# Substitutions in a nanobody directed at ribosomal protein bS6

The target is bS6, a protein of the small ribosomal subunit, here from Ignavibacteria. The site lies across several of its strands and an adjoining loop, where hydrophobic side chains are interspersed with charged ones.

Target sequence: MRRNNYESGVIINATLDDTQIDTIVAKFKELIASNGGDLKNTDLWGRKRLAYIIQKQKVGYYVFFRFEAPSEFILKLERMYKLDENILRFLTLKLDKYALGELEKQTANQALKAEPILETVIAETPEIPETPAAANGDVKEDDK

The binder is a nanobody (VHH) of 112 residues, which starts as: EVQLVESGGGLVQAGGSLRLSCVASGIDVSKHVMAWYRQPPGNERDWVATIIGSFLDYADSVKGRFTVSRDNAKNTLYLQMNSLEPEDTATYYCWDVDSDIWGQGTLVTVSS

This is the structural model for those sequences.
């Protein structure tokens, strides 16, 4: 059985409260574990302003799962992401030896979140690009 | 204190390639939502690409031709632009979404 190292990034609907988000994160951690995956790290980046609007949302909750798993599991993982209405975007990348070395080096040096240097080979289809007028930086002060 | 400096723009023939750089200071680009935008002459800024951690996303108009990447040791983002077309002519901006700081932009002109 071919096993690979993966990092799977997910943008969760940030209008959910923290308990609801924790439940979704726990669901996918369990999905990984119950399908022969060895979860190495869960990196919660939290709520972040999106670089463009996705499904009418300006904010998303970013989570990154790093795990080793059978290669055939990835199809099931991505299907489960698609079925969950609270997953706005996802991207799963296979980590090569260099990317793993960087992650392990970062872990050994400090309890630091994973920061892979990856060959960028996969792109998701963006939904609707927003005009960047709101991103000019002048108008945000009052909204906060 | 946060600064983003784009470079690598210039004049290129259609079908050519350029690599843009965005050197950052005051932040760790590997921990922020970072984006490339472009502003064609006389038009509004358009989203081009996003990078956050290992997550990458591209506008439909550039998929397959442009690649965003990051060099953490140099605290630098790159935008590799291949198969350039005249409609790619624009000022390209790097944006740190978390701090809402933009670079000064670098001009790319694609001649037919």
């Amino acid at each position: 059985m071919r096993r690979n190292n993966y990092e799977s990034g997910v943008i969760i609907n940030a209008t959910l409260d923290d308990t609801q988000i924790d439940t979704i994160v726990a669901k996918f951690k369990e999905l990984i574990a119950s399908n022969g995956g060895d979860l190495k790290n869960t990196d919660l980046w939290g709520r972040k302003r999106l670089a463009y609007i996705i499904q009418k949302q300006k904010v998303g909750y970013y989570v990154f799962f790093r795990f080793e798993a059978p290669s055939e599991f990835i199809l099931k993982l991505e299907r489960m992401y698609k079925l969950d209405e609270n997953i706005l975007r996802f991207l799963t990348l296979k980590l090569d030896k260099y990317a793993l070395g960087e992650l392990e080096k970062q872990t050994a040096n400090q309890a630091l979140k994973a920061e892979p240097i990856l060959e960028t080979v996969i792109a998701e289809t963006p939904e609707i690009p927003e005009t960047p007028a709101a991103a000019n930086g002048d108008v945000k002060e009052d909204d906060k | 204190e946060v600064q983003l400096v784009e470079s690598g723009g210039g004049l290129v023939q259609a079908g050519g390639s350029l690599r843009l750089s965005c050197v950052a200071s005051g932040i760790d680009v590997s921990k922020h939502v970072m984006a490339w935008y472009r502003q064609p002459p006389g038009n509004e800024r358009d989203w081009v690409a996003t990078i956050i951690g290992s997550f990458l996303d591209y506008a439909d108009s550039v998929k397959g031709r442009f690649t965003v990447s990051r060099d953490n040791a140099k605290n630098t983002l790159y935008l590799q632009m291949n198969s350039l077309e005249p409609e790619d002519t624009a000022t390209y901006y790097c944006w740190d979404v978390d701090s809402d700081i933009w670079g000064q932009g670098t001009l790319v002109t694609v001649s037919s």

All structures and binding changes described here are computed predictions, and none has been measured. Residues are numbered sequentially along each chain, without an antibody numbering scheme.

In the starting model, the binder's CDR2 loop lies against the strands, with its Ile52 on the target's Trp45 and Tyr62 and its Phe55 near the target's Phe64 and Leu91. CDR3 and nearby framework residues meet the target's stretch from Lys48 to Tyr52. Each mutant is made from, and compared with, the parent sequence, meaning the best design up to that point.

1. In the Y58S mutant, the predicted interaction with the target is weakened. Neither Tyr58, in the binder's CDR2, nor the serine replacing it makes a steady target contact, so direct contacts do not explain the loss. The nanobody adopts a different pose, perhaps because the ring helps support the loop. Tyr58 stays.

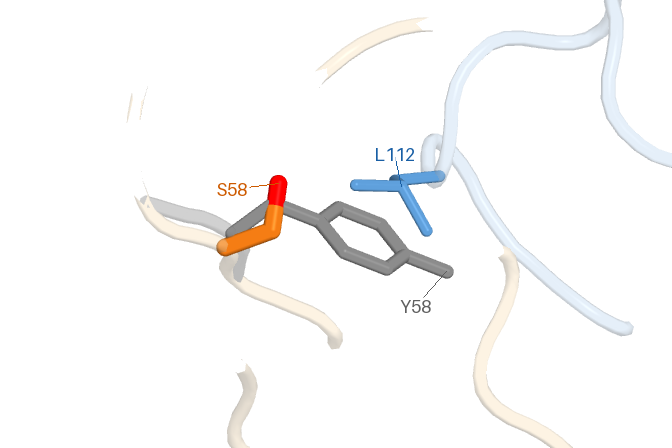
Y58S is shown with the old side chain in gray, the new one in orange and the target's Leu112 in blue. Dashes in these pictures mark polar contacts in a single prediction; only those that persist from model to model count as bonds in the text.

2. V33T and D57E, made together, are predicted to enhance affinity. In CDR1, Val33 rests against the target's Lys48, whereas threonine only grazes Lys48, Arg49 and Ala51. In CDR2, Glu57 keeps the aspartate's hydrogen bond and packing with the target's Tyr52 and its salt bridge to Arg89, and the longer side chain now also lies against Arg89. The pose shifts, and neither substitution can be credited alone. Both enter the parent sequence.

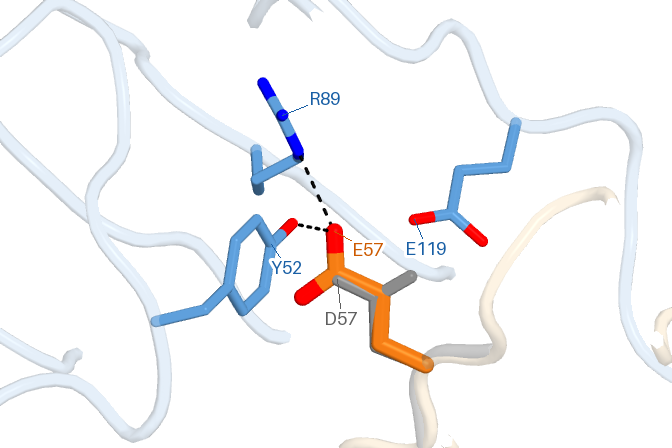
D57E is shown with the target's Tyr52, Arg89 and Glu119.

3. With F55D, the nanobody is expected to bind far more loosely. Phe55 of CDR2 nestles among the target's Gly9, Val10, Ile11, Phe64, Arg89, Phe90 and Leu91. The mutant yields no reliable pose, so its contacts cannot be read, but a small charged group is probably a poor substitute for a ring on this largely hydrophobic surface. Phe55 is retained.

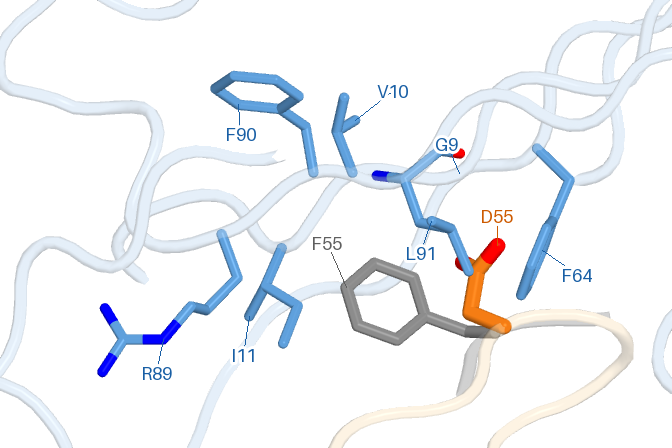
F55D is shown among target residues including Ile11, Phe64, Phe90 and Leu91.

4. In the D100E mutant, the modelled interaction is greatly weakened. Asp100 of CDR3 forms a salt bridge with the target's Arg49, while glutamate finds no lasting partner. The pose shifts, and a new contact between the binder's Phe55 and the target's Tyr62 does not compensate. Since the charge is unchanged, side-chain length seems to matter here. The substitution is dropped.

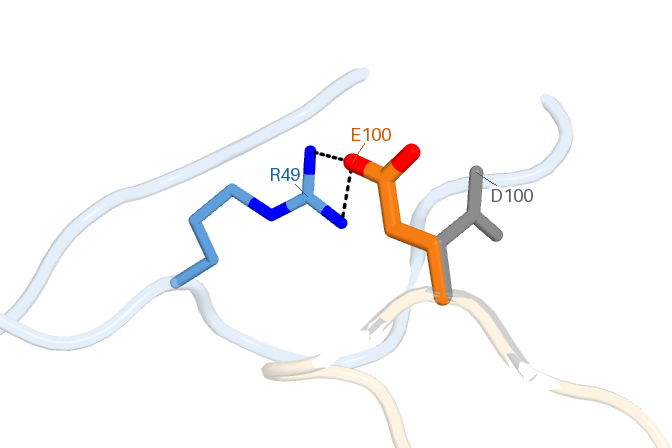
D100E is shown with the target's Arg49.

5. L56Y is computed to be affinity-enhancing. Leu56 of CDR2 only brushes the target's Leu91. In a shifted pose, tyrosine lies against Leu91, Leu93, Ala133 and Ala134 and hydrogen-bonds to the backbone of Ala134. The broad ring plausibly covers nonpolar surface that leucine leaves open. Tyr56 joins the parent sequence.

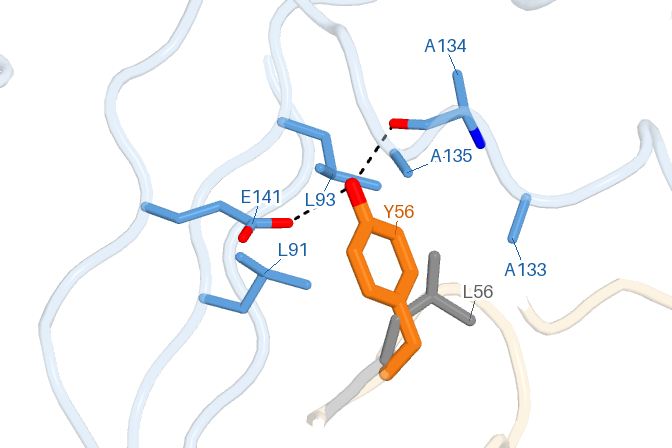
L56Y is shown with target residues including Leu91, Leu93, Ala133 and Ala134.

6. With F55H, binding is predicted to be looser. Histidine keeps this CDR2 position in contact with the target's Ile11, Phe64 and Phe90, but loses Gly9, Arg89 and Leu91 as the pose moves. The penalty is smaller than with aspartate, suggesting that a flat ring does part of the job even when it is smaller and more polar. The parent sequence is unchanged.

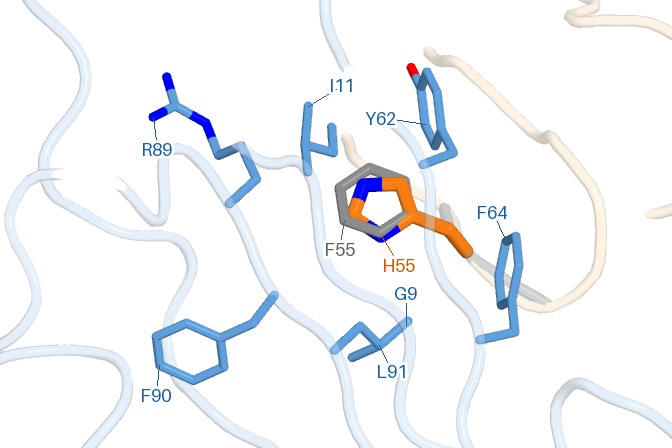
F55H is shown among target residues including Gly9, Ile11, Phe64 and Phe90.

7. In the A35K mutant, the computed interaction is much weaker. Ala35, at the end of CDR1, makes only glancing contact with the target's Ala51, and with lysine the complex cannot be placed with confidence. One possible reason is that a long, charged side chain has no room at this position. Ala35 stays.

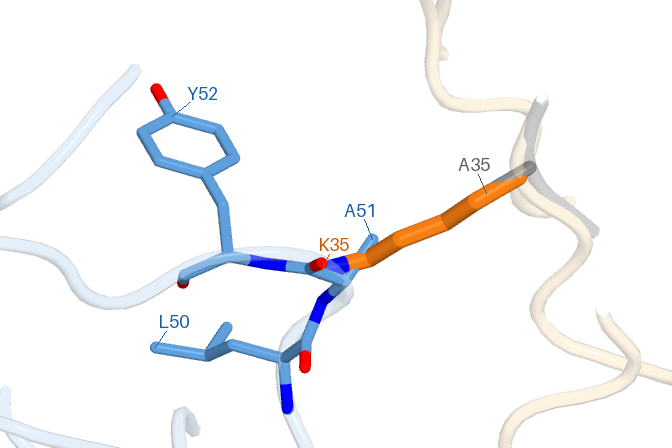
A35K is shown with the target's Leu50, Ala51 and Tyr52.

8. W95Y is predicted to reduce affinity sharply. Trp95 of CDR3 presses against the target's Arg49 and Ala51, and tyrosine trades that packing for a hydrogen bond to Arg49. In the shifted pose, the binder's Val97 gains a backbone hydrogen bond to Arg49, but its Asp100 loses the salt bridge to that residue. The new hydrogen bonds apparently cannot replace the large ring and the charge pair, and Trp95 is kept.

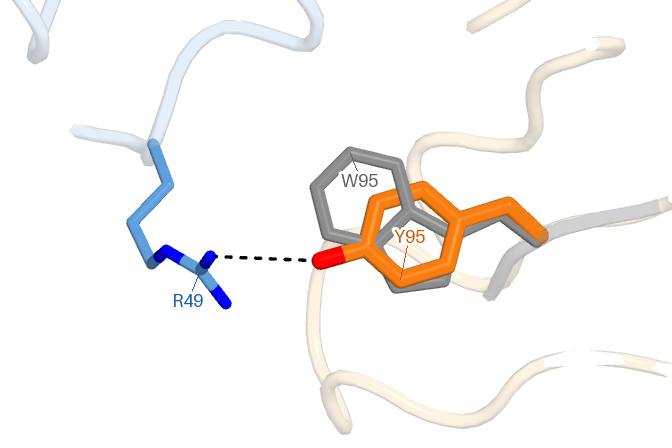
W95Y is shown with the target's Arg49.

9. With G53K, the nanobody is expected to bind more tightly. Gly53 of CDR2 has no side chain and scarcely reaches the target's Trp45. With a shift in pose, lysine packs against Trp45 and Phe64 and forms salt bridges with the target's Glu7 and Asp43. Both parts of lysine seem useful: the hydrocarbon stem suits aromatic rings, and the positive tip suits acids. Lys53 is carried forward.

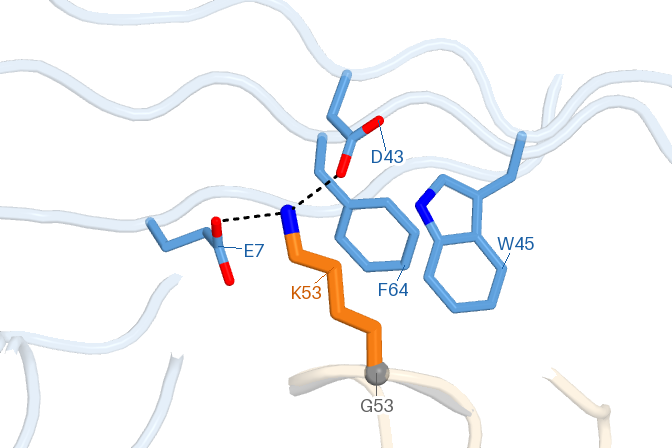
G53K is shown with the target's Glu7, Asp43, Trp45 and Phe64.

10. In the S54T mutant, the predicted interaction is preserved. Although the pose shifts, threonine at this CDR2 position touches and hydrogen-bonds to the target's Glu7, just as serine does. Both carry a hydroxyl, and the extra methyl group appears to add little. The parent sequence keeps Ser54.

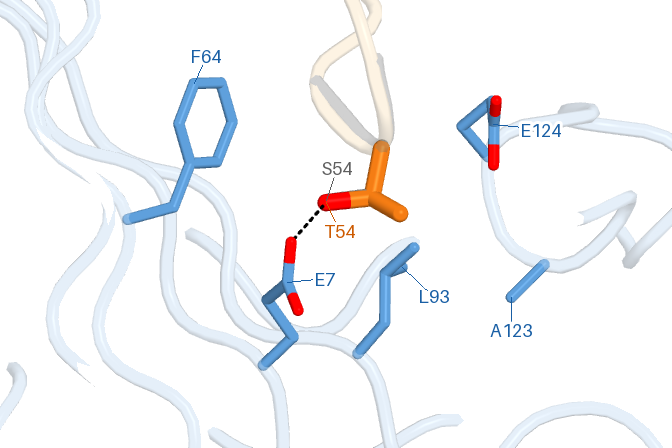
S54T is shown with target residues including Glu7, Phe64 and Leu93.

11. F55I is computed to be strongly affinity-reducing. In the current parent sequence, Phe55 contacts the target's Ile11, Phe64, Arg89, Phe90 and Leu91. Isoleucine keeps Phe64 but otherwise settles against Gly9, Val10 and Tyr62 as the pose shifts. Hydrophobicity alone therefore seems insufficient, since a branched side chain does not reproduce the reach and flat face of the ring. Phe55 remains.

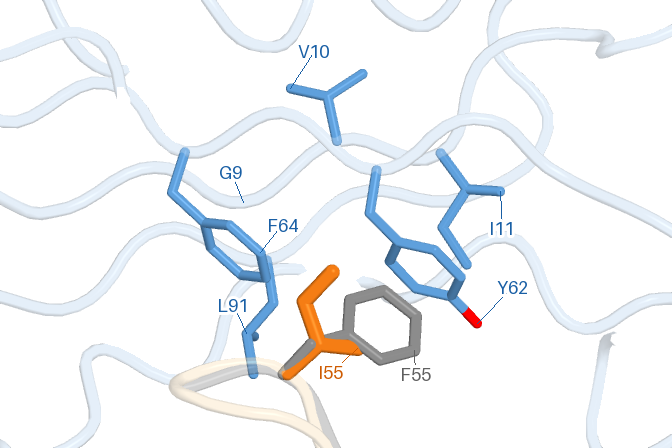
F55I is shown among target residues including Gly9, Val10, Tyr62 and Phe64.

12. With V97I, binding is predicted to be far looser. Valine and isoleucine at this CDR3 position both lie against the target's Arg49 and Ala51, so the contacts do not account for the result. The pose shifts, which may mean that even one added carbon is hard to fit. Val97 is retained.

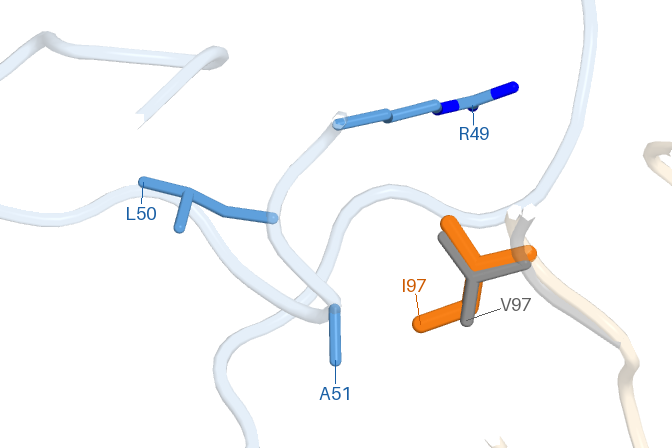
V97I is shown with the target's Arg49, Leu50 and Ala51.

13. In the S54D mutant, the modelled interaction is greatly weakened. The hydrogen bond from the binder's Ser54 to the target's Glu7 gives way to a close approach of negative charges. The pose shifts, and the binder's Phe55 leaves the target's Ile11, Arg89 and Phe90 while meeting Glu7. New packing of the binder's Ile52 on Phe64 and its Lys53 on Asp43 does not make up for this. Given that threonine is tolerated, repulsion is the likely cause. Ser54 stays.

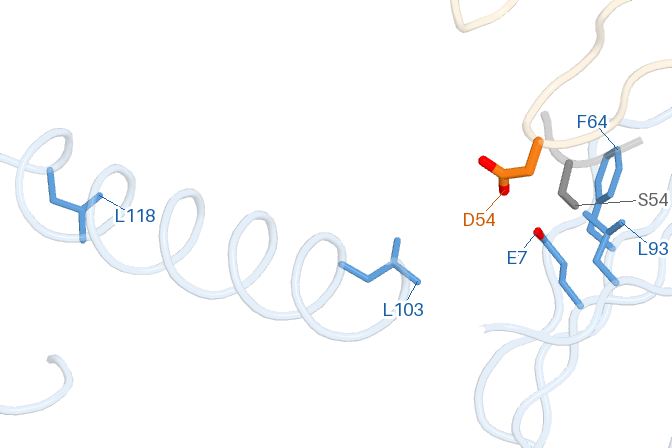
S54D is shown with target residues including Glu7, Phe64 and Leu93.

14. S30T is predicted to be affinity-neutral. Serine and threonine at this CDR1 position each just skim the target's Trp45, though the pose moves. A conservative change at the rim of the interface probably has little to gain or lose. The parent sequence is unchanged.

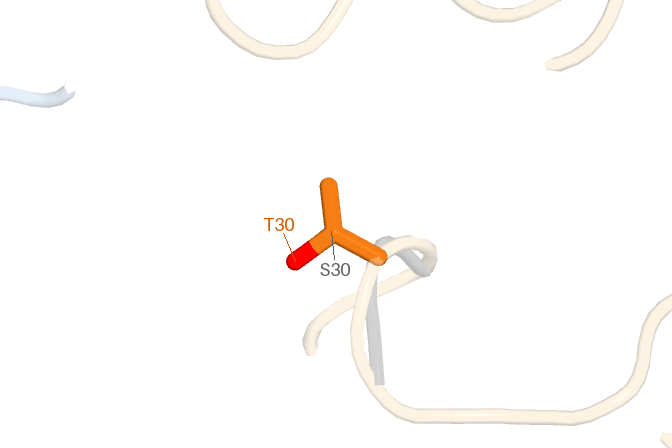
S30T is shown with no target residue near enough to be drawn.

15. With E57W, the nanobody is expected to bind much more loosely. Glu57 of CDR2 hydrogen-bonds to the target's Tyr52, forms a salt bridge with Arg89 and packs against both. Tryptophan gives up all of this and touches the target's Asp138 instead, while the binder's Ile52 reaches Phe64 in the shifted pose. Bulk appears to be no substitute for a well-placed carboxylate, and Glu57 is kept.

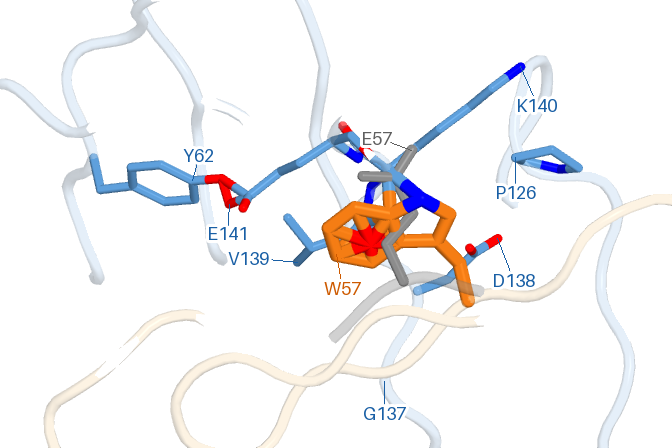
E57W is shown with target residues including Tyr62, Pro126 and Asp138.

16. In the mutant combining S30A and A35L, both in CDR1, the predicted interaction is far weaker. Ala30 lightly touches the target's Trp45, as serine does, and also Gln106. Leu35 loses alanine's faint contact with the target's Ala51, and the nanobody takes a different pose. Crowding at position 35 would agree with the lysine result, but the two effects cannot be separated. Neither substitution is kept.

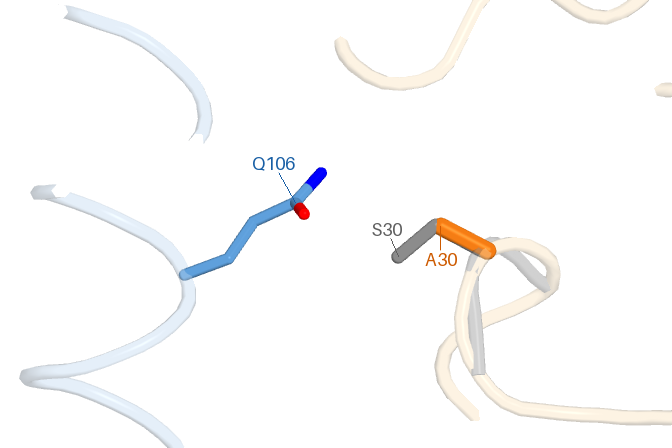
S30A is shown with the target's Gln106.

17. A35P is computed to lower affinity greatly. Proline sits more closely against the target's Ala51 than alanine does, but the pose shifts and the binder's Val97 loses its own contact with Ala51. Proline also restricts the backbone and lacks an amide hydrogen, which may distort this part of the nanobody. Ala35 remains.

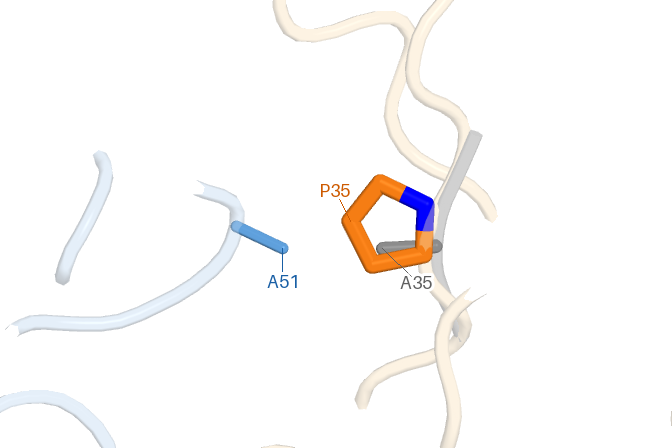
A35P is shown with the target's Ala51.

18. With Y56H and Y58T together in CDR2, the nanobody is predicted to bind about as well as the parent sequence. His56 keeps the contact with the target's Leu91 but loses Leu93, and Thr58 lacks tyrosine's slight touch on the target's Ala133. The pose shifts. These contacts may be dispensable, although opposing effects of the two substitutions could also cancel. Neither is carried forward.

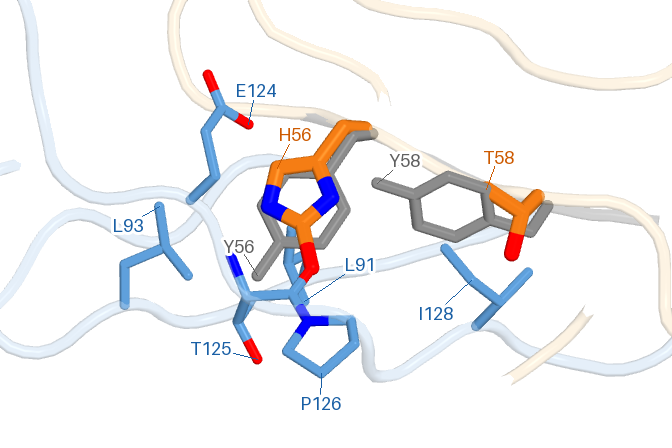
Y56H and Y58T are shown with target residues including Leu91, Leu93 and Pro126.

The best design overall is mutant 9, which carries V33T, G53K, L56Y and D57E. Its predicted binding is far better than that of the starting nanobody, and its interface is modelled with confidence.

Final sequence: EVQLVESGGGLVQAGGSLRLSCVASGIDVSKHTMAWYRQPPGNERDWVATIIKSFYEYADSVKGRFTVSRDNAKNTLYLQMNSLEPEDTATYYCWDVDSDIWGQGTLVTVSS

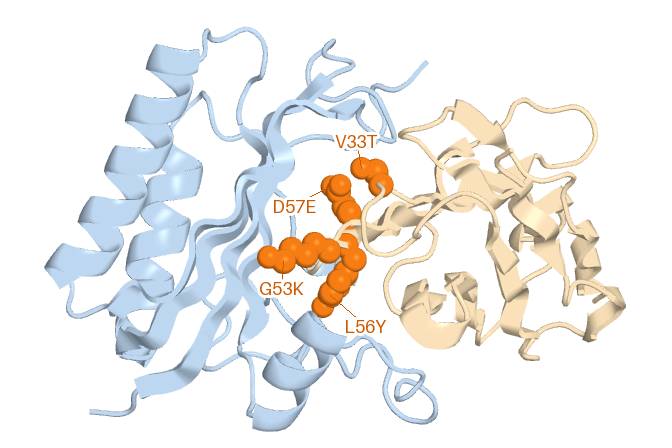
The whole final complex is shown with the target in pale blue, the binder in pale orange and the side chains that differ from the start as orange spheres.

On the target's strands, the predictions favor phenylalanine at binder position 55, set against Ile11, Phe64, Arg89, Phe90 and Leu91. Around it they favor polar groups matched to their target partners: lysine at 53 for Glu7 and Asp43, a small hydroxyl side chain at 54 for Glu7, and an acid at 57 for Tyr52 and Arg89. The advantage of glutamate over aspartate at 57 is seen only together with Thr33. At 56 they favor a ring over the target's Leu91, with tyrosine preferred to leucine and histidine tolerated alongside Y58T.

Along the target's stretch from Lys48 to Ala51, the predictions favor keeping the existing fit. The binder's Trp95 and Val97 pack against Arg49 and Ala51, its Asp100 pairs with Arg49, and position 35 is best left as alanine. The binder's Tyr37, Trp47, Thr50, Ile52, Lys63 and Asp98 also contact the target in the final model, but no mutant tests them.

The changes to avoid, according to the predictions, are replacing the phenyl ring at 55, placing an acid beside the target's Glu7, trading the acid at 57 for bulk, and putting a long side chain or proline at 35. Serine at 58 is also disfavored, for no clear reason. Conservative substitutions are tolerated at 30 and 54, but at 95, 97 and 100 even a close chemical relative carries a large predicted cost.